# Reshaping an antibody's interface with glutaredoxin

A methionine sits in a surface loop of a glutaredoxin from Bacillaceae, offering an antibody a flexible, greasy side chain to gather around. Beside it runs a helix that mixes hydrophobic, polar and charged residues. Here we follow an antibody Fv as substitutions change how it meets this site. All structures and binding effects described here come from computation and are not experimental observations.

The target sequence is: MKNVKLYTQPACPPCEFVKNYFQMHEITYELLNIKENTAARNELINEHQSMSTPTIVIDGEVIIGFEKERIDELLEITS

The starting antibody is: VH: EVKLVESGGGLVQPGGSLRLACATSGFTFSDYLMSWVRQPPGKALEWLGFILTESFGGTTEYSASVKGRFTISRDNSQSSLYLQMNTLRAEDSATYYCARGGKYPILTFDYWGQGTLVTVSA VL: DIVMTQSPSSLAVSAGEKVTMNCKSSQSLLGSDSGKNSLAWYQQKPGQSPKLLIYWASTRASGVPDRFTGSGSGTDFALTISSVQAEDLAVYYCKQAYIPLTFGGGTKLEIK

Co-folded model of the target and the binder:
């Protein structure tokens, strides 16, 4: 099972697209709202060196934005 | 050449307000996290807060010592960072520096201005 | 908040000597995902703004002489200057990068 984190914030249409994509493909993930969660904000900036949402982390691999080919490869999505 | 230049410091009475500015040049200002750090005379550095980029909604974070009294803002069209200081106290007397966040890692301050002195005195 | 404690508060040495100053954090600075310590060292010469020396505990910033070495992990960190020079007269600050960011109290280095 892959360890998937999705960092989001309110009023983020690309974030909603990723949520729907993960739901469509039945991906289990941890949803981290950086507006509401200071620990998540610290992780995004310090651990992953990102100042952007959505940011997706799959088994430690950081993906900034919706990079479909890379995400599909790491999650083994075959459509 | 990266430059950061603070201005707006001066003498102010307790309870007063002051607005500091940091004019920047030599880099794409809108791409960088910006921060304010102060140093009372003869004392250690104290981080005050930072402001994130537009892609992060311009979100700010503050130290507990200034939260609710100080407001950080930026104007990307003028490549400038601001600090609005309200309800000033004697312990706010310090040199105020603006600092640029790095690219990798982000929360290191790779360039600093020369500082502007704020004195809060009755 | 993470408390950063530096020691000693001041020291004086002769040019050419080796010095080590210490920085201790109240919580681990080692990132569980990144494997990096969120610890930086800054140099502030008299009358000047701070200058970044070291980040991630042990990585020298661009243009910093190799006589400056950062070490340590977790809660215990050190800055070593292998052969002190006259221009190294400064106060040295460590800083941790978890929000809210905090600096240590500084170590003042004087050259005899």
């Amino acid at each position: 099972m892959k360890n998937v984190k999705l960092y989001t914030q309110p009023a983020c249409p690309p974030c909603e697209f990723v949520k729907n994509y993960f739901q469509m493909h039945e991906i289990t993930y941890e949803l981290l709202n950086i507006k509401e969660n200071t620990a998540a904000r610290n992780e995004l900036i310090n651990e992953h060196q990102s100042m952007s949402t959505p940011t997706i982390v799959i088994d430690g691999e950081v993906i900034i934005g919706f990079e479909k080919e890379r995400i599909d490869e790491l999650l083994e999505i075959t459509s | 050449e990266v430059k950061l230049v603070e201005s707006g410091g001066g003498l102010v009475q307790p309870g007063g307000s002051l607005r500091l500015a940091c004019a920047t040049s030599g880099f794409t200002f809108s791409d960088y996290l910006m921060s304010w750090v102060r140093q009372p005379p003869g004392k250690a550095l104290e981080w005050l807060g930072f402001i994130l980029t537009e892609s992060f909604g311009g979100t700010t974070e503050y130290s507990a010592s200034v939260k609710g009294r100080f407001t950080i803002s930026r104007d990307n069209s003028q490549s400038s960072l601001y600090l609005q200081m309200n309800t000033l106290r004697a312990e706010d007397s310090a040199t105020y520096y603006c600092a640029r966040g790095g690219k990798y890692p982000i929360l290191t301050f790779d360039y600093w201005g020369q500082g502007t002195l704020v004195t809060v005195s009755a | 908040d993470i408390v950063m404690t530096q020691s000693p508060s001041s020291l004086a040495v002769s040019a050419g000597e080796k010095v080590t100053m210490n920085c201790k954090s109240s919580q681990s600075l080692l990132g569980s995902d990144s494997g990096k310590n969120s610890l930086a060292w800054y140099q502030q010469k008299p009358g000047q703004s701070p200058k970044l020396l070291i980040y991630w505990a042990s990585t020298r910033a661009s243009g910093v002489p190799d006589r400056f070495t950062g070490s340590g992990s977790g809660t215990d960190f050190a800055l070593t200057i292998s052969s002190v020079q006259a221009e190294d007269l400064a106060v040295y600050y460590c800083k941790q990068a978890y929000i809210p960011l905090t600096f240590g109290g500084g170590t003042k280095l004087e050259i005899k």

Antibody residues carry VH or VL and are numbered sequentially along each chain, while unprefixed residues belong to the target. At the outset, VH covers the hydrophobic patch around I45 and M51, and VL meets the polar residues N42, N46 and E47. Each design is compared with the parent sequence, meaning the best one so far.

1. What does VL D33S do in CDR-L1, where the aspartate forms a salt bridge with K5 and touches H48 and the like-charged E47? Computed binding is about the same, and the parent sequence stays. Serine keeps the backbone hydrogen bond to E47 but loses K5 and H48. Relief from charge repulsion may offset the missing salt bridge.

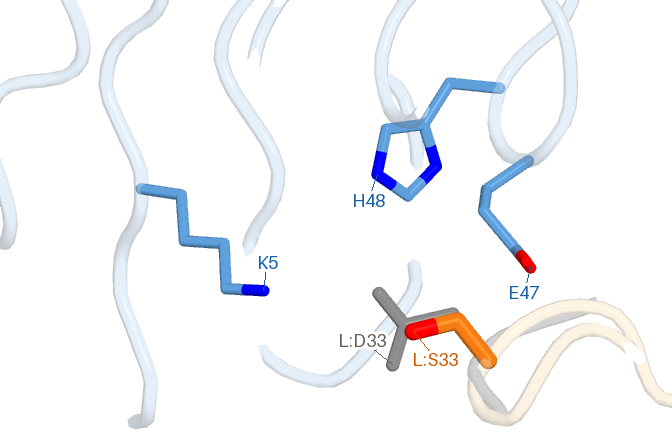
VL D33S near K5, E47 and H48, with the old side chain gray, the new one orange and target residues blue. Each close-up shows one of several predicted models, with close polar atoms joined by dashes; the discussion ignores those that don't recur across predictions.

2. How does VH L52V fare, shortening a CDR-H2 leucine that rests against I45? Computed binding goes up, and this design becomes the parent sequence. The valine touches M51 instead, VH F56 and VH T59 reach R41, and VH L107 meets N46, although a hydrogen bond to M51 and some VL contacts with N42 disappear. The smaller side chain probably lets neighboring residues settle differently against the helix.

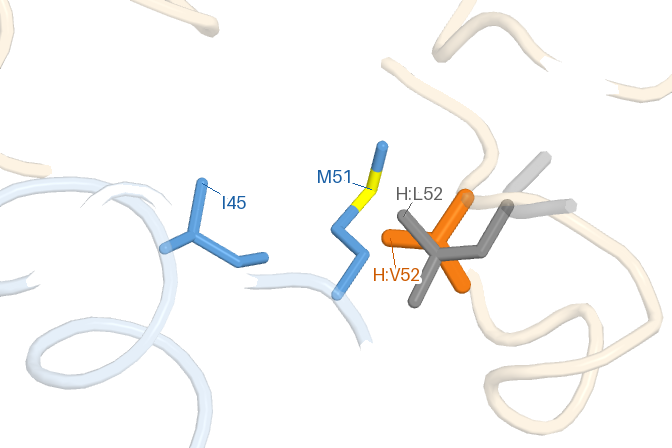
VH L52V with target I45 and M51.

3. What happens when VH L33V, VL S34V and VL Y98F come together? The leucine touches M51, the serine hydrogen bonds to E47, and the tyrosine grazes N46 and E47. The calculation strongly disfavors this design. Contact with M51 and the backbone bond to E47 survive, but the serine's side-chain bond is gone, as are VH contacts with R41 and N46. Replacing a hydroxyl beside a carboxylate could be costly, though no substitution is isolated here.

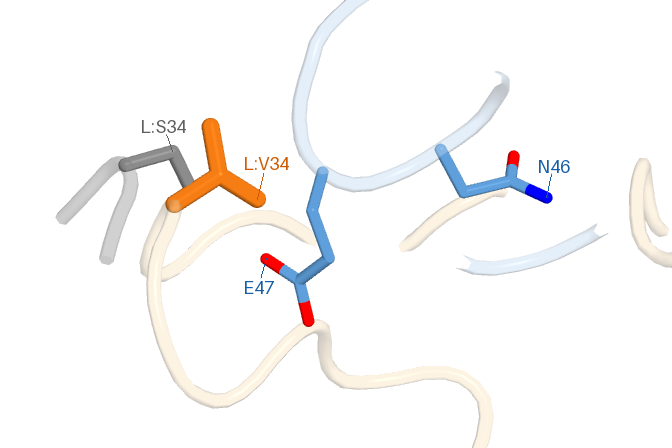
VL S34V beside target N46 and E47.

4. Is there room for VL A97M, at a CDR-L3 alanine whose backbone hydrogen bonds to N46? The substitution is predicted to destabilize the complex. The backbone bond moves to Q49, and CDR-H3 also gains contact there, while VH L107 leaves I45 and N46 and VH E61 loses its salt bridge with R41. In this setting, the gains at Q49 apparently do not repay the losses along the helix.

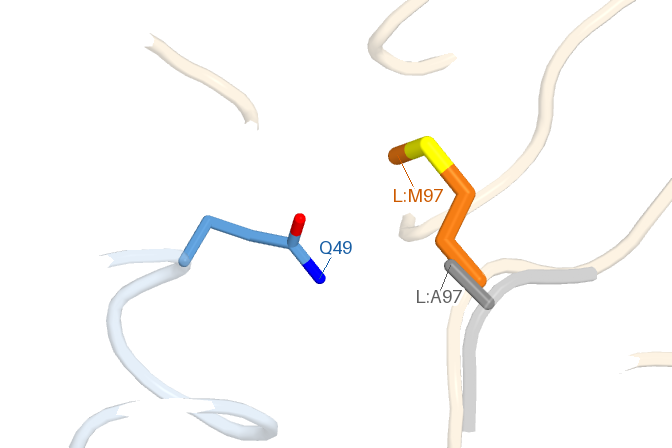
VL A97M near target Q49, with the old binder overlaid on the new pose.

5. What about VL Y98R, putting a positive charge where tyrosine only brushes N46 and E47? Computed binding goes down. Arginine stays just as loosely engaged and forms no salt bridge with E47. VH Y104 gains V62 and I64, but the R41 salt bridge, the VH I106 bond to Q49 and the VH L107 contact with I45 are lost, which may explain the decline.

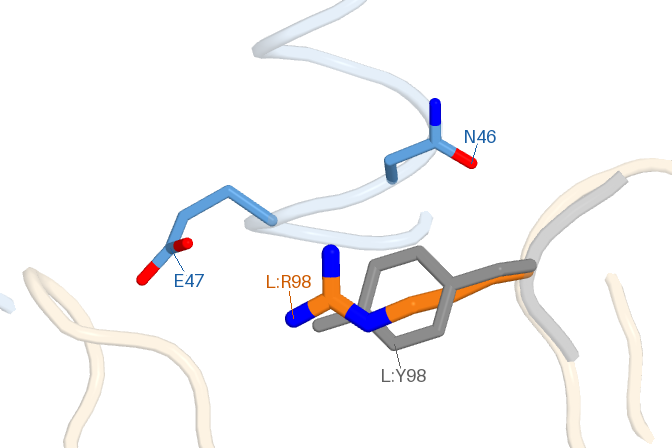
VL Y98R near target N46 and E47, with the old binder overlaid on the new pose.

6. How do VH F56L, VH P105Q and VH I106G play out? The phenylalanine spans I34, R41, L44, I45, M51 and S52, and the proline skims Q49. The isoleucine lies against I45, Q49, S50 and M51, with a backbone bond to Q49. Computed binding falls sharply. Leucine reaches only I45, M51 and S52, glutamine remains peripheral, and glycine gives up the isoleucine's contacts. Lost hydrophobic coverage is the likely cause, although the blame cannot be divided.

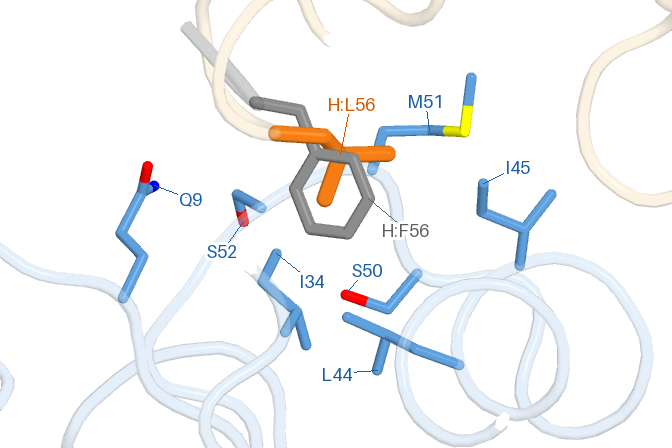
VH F56L among target Q9, I34, L44, I45, S50, M51 and S52.

7. What follows from VH D31R, VH L33I and VH F56T? All three original residues meet M51, the aspartate only faintly and the phenylalanine as part of its broad footprint. The combination is disfavored by the calculation. Arginine finds no steady partner, isoleucine keeps M51, and threonine touches only M51 and S52. This again suggests a need for the large ring, with the caveat that it is not changed alone.

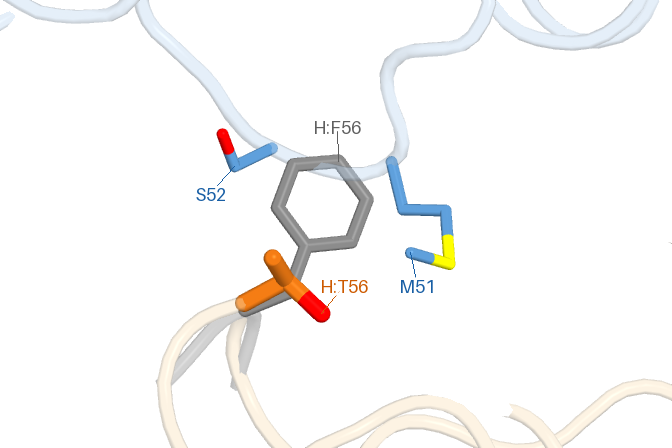
VH F56T near target M51 and S52, with the old binder overlaid on the new pose.

8. Does VH T53H suit a CDR-H2 position where threonine leans on M51? It is predicted to destabilize the complex. Histidine makes no lasting target contact, and VH F56 loses R41 and I45, despite some VL gains at N42 and N46. The bulkier, polar ring probably fits poorly beside the methionine and disturbs the loop.

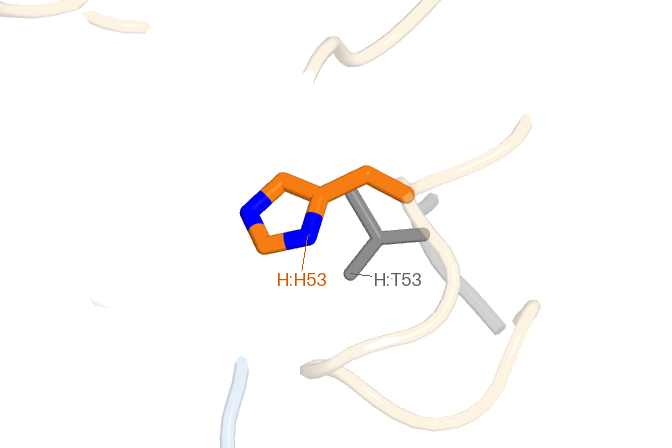
VH T53H, with the old binder overlaid on the new pose and no target residue near enough to draw.

9. What does VH Y104F change, removing the hydroxyl from a CDR-H3 ring that lies against Q49? Computed binding is essentially unchanged, so the parent sequence keeps tyrosine. Phenylalanine makes the same contact, suggesting that the ring supplies it with little help from the hydroxyl.

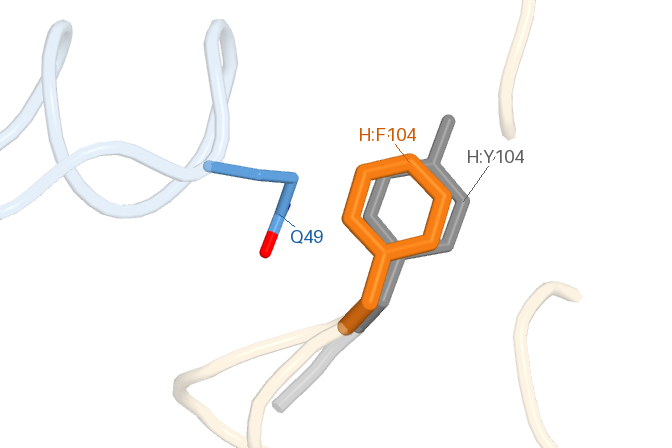
VH Y104F with target Q49.

10. How does the interface respond to VH L33Y, VH I106T and VH L107A? The first residue touches M51, the second covers I45 and Q49 through M51, and the third meets I45 and N46. The design is predicted to destabilize the complex greatly. Tyrosine retains M51, and threonine adds hydrogen bonds to Q49 and the I45 backbone, but it loses S50 and M51, while alanine scarcely reaches I45. The added polar bonds seem a poor exchange for nonpolar packing, though the tyrosine may contribute too.

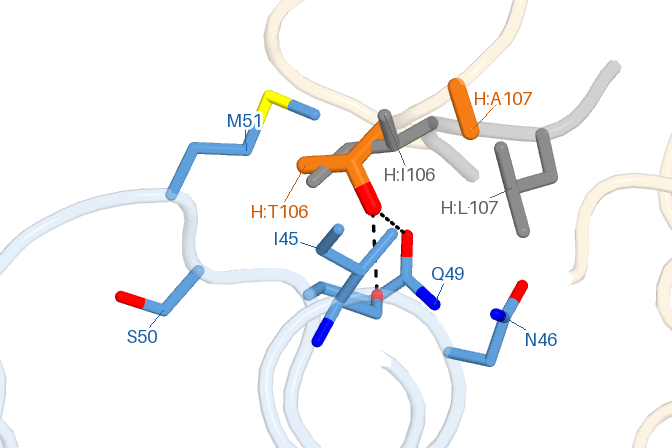
VH I106T and VH L107A with target I45, N46, Q49, S50 and M51.

11. And VH T53V, which swaps the threonine against M51 for a nonpolar residue of similar shape? The calculation has no clear preference, and threonine stays. Valine preserves the M51 contact. Taken with the histidine result, this suggests that compact shape matters more here than hydrogen bonding.

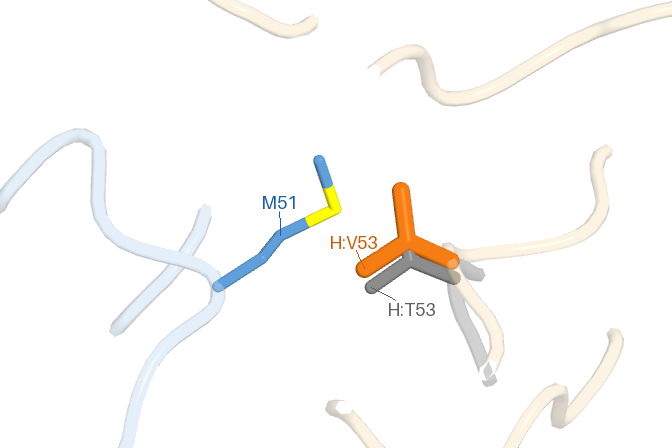
VH T53V with target M51.

12. What comes of VH P105H, VL G31N and VL Y98Q? These are all light contacts, with proline near Q49, glycine near E47, and tyrosine near N46 and E47. Computed binding drops steeply. Asparagine bonds to the E47 backbone and VL D33 to H48, but histidine and glutamine remain marginal. VH T53 loses M51, VH Y104 leaves Q49, and VH I106 loses its bond to Q49. Together, these changes at the edge may unsettle the center.

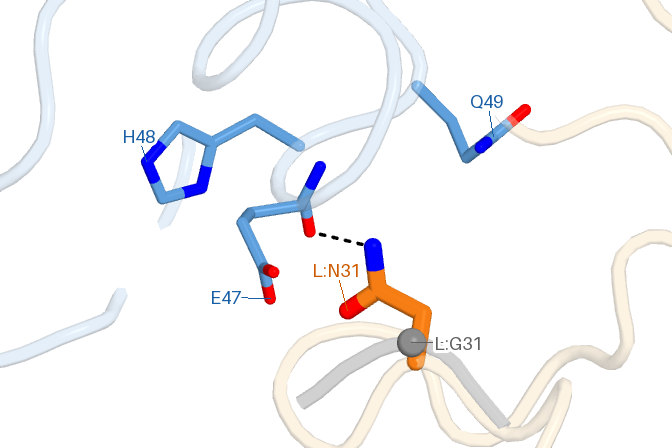
VL G31N near target E47, H48 and Q49, with the old binder overlaid on the new pose.

13. Can the site accommodate VH S55Y, VH L107Q and VL A97H? In the parent sequence, the serine has a backbone bond to Q9, the leucine touches I45 and N46, and the alanine has a backbone bond to N46. The calculation heavily disfavors the combination. It yields no reliable arrangement of the complex, so new contacts cannot explain the result. Crowding around N46 is one possibility.

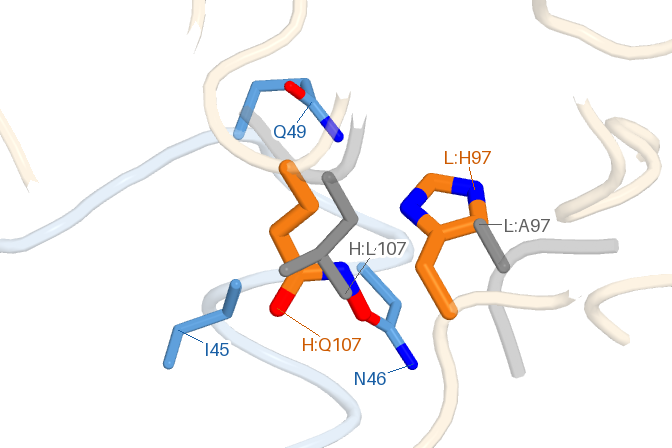
VH L107Q and VL A97H with target I45, N46 and Q49.

14. What is the effect of VL S38Y, at a CDR-L1 serine that hydrogen bonds to N46? Computed binding goes down by a large margin. The antibody's placement becomes too uncertain to read contacts from. A plausible inference is that tyrosine is too large for the space where serine reaches N46.

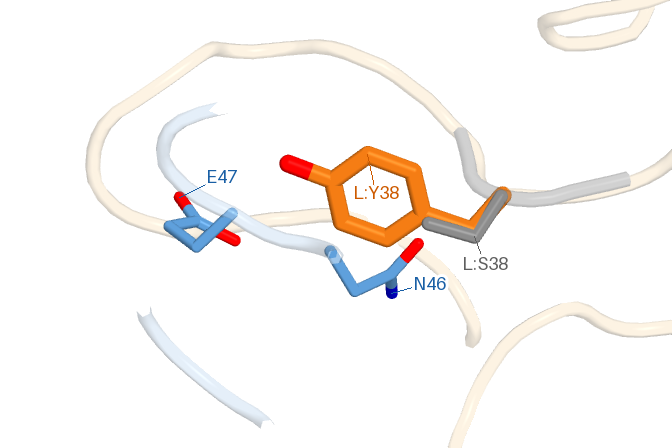
VL S38Y near target N46 and E47, with the variant overlaid on the earlier design's pose.

15. How do VL A97M, VL Y98R and VL I99T behave together in CDR-L3? The alanine's backbone bonds to N46, the tyrosine lightly meets N46 and E47, and the isoleucine rests on N42. The trio is predicted to stabilize the complex and is carried into the parent sequence. Methionine lies against Q49 and bonds to it through the backbone, arginine settles against N46, and threonine makes backbone and side-chain bonds to N46. VH Y104 gains V62, although the R41 salt bridge is among the losses. Since the first two substitutions are each disfavored alone, threonine may support the shifted loop by holding N46, but it is never tested by itself.

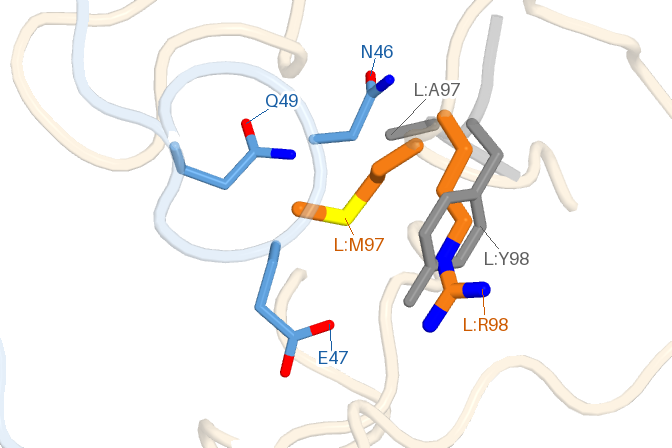
VL A97M and VL Y98R near target N46, E47 and Q49, with the old binder overlaid on the new pose.

16. Does VH T59N make a difference where the CDR-H2 threonine hydrogen bonds to R41? Computed binding holds roughly level, and the parent sequence is retained. Asparagine also bonds to R41, so either small polar side chain appears adequate.

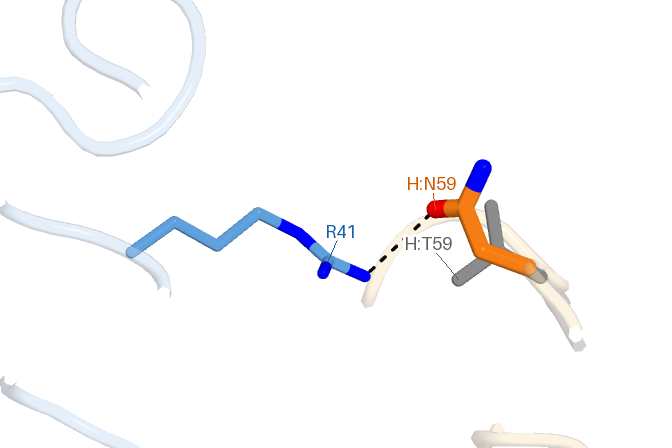
VH T59N with target R41.

The best design overall is design 15, which carries VH L52V, VL A97M, VL Y98R and VL I99T. Its predicted binding is far better than the starting antibody's, and its interface is modelled with confidence.

Its sequence is: VH: EVKLVESGGGLVQPGGSLRLACATSGFTFSDYLMSWVRQPPGKALEWLGFIVTESFGGTTEYSASVKGRFTISRDNSQSSLYLQMNTLRAEDSATYYCARGGKYPILTFDYWGQGTLVTVSA VL: DIVMTQSPSSLAVSAGEKVTMNCKSSQSLLGSDSGKNSLAWYQQKPGQSPKLLIYWASTRASGVPDRFTGSGSGTDFALTISSVQAEDLAVYYCKQMRTPLTFGGGTKLEIK

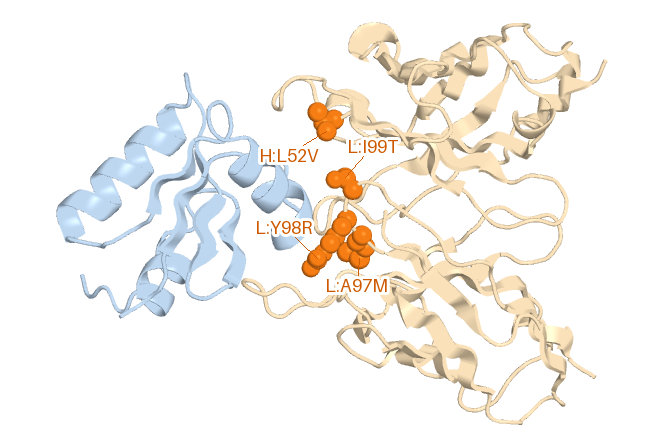
The final complex, with the target pale blue, the antibody pale orange and side chains that differ from the start as orange spheres.

For this target, the predictions favor hydrophobic coverage of I45 and M51, with a broad aromatic ring at VH 56 and a substantial aliphatic residue at VH 106. Compact side chains suit the border of M51: valine at VH 52, and threonine or valine at VH 53. Q49 is met by an aromatic ring at VH 104 and leucine at VH 107, while R41 accepts a small hydrogen-bonding partner at VH 59.

On the polar side, the favored design keeps serine at VL 34 for E47 and at VL 38, and uses methionine, arginine and threonine at VL 97 to 99 as a set to engage Q49 and N46. The predictions argue against bulky rings at VH 53 or VL 38, against combinations that shrink VH F56 or VH I106, and against adopting VL A97M or VL Y98R alone.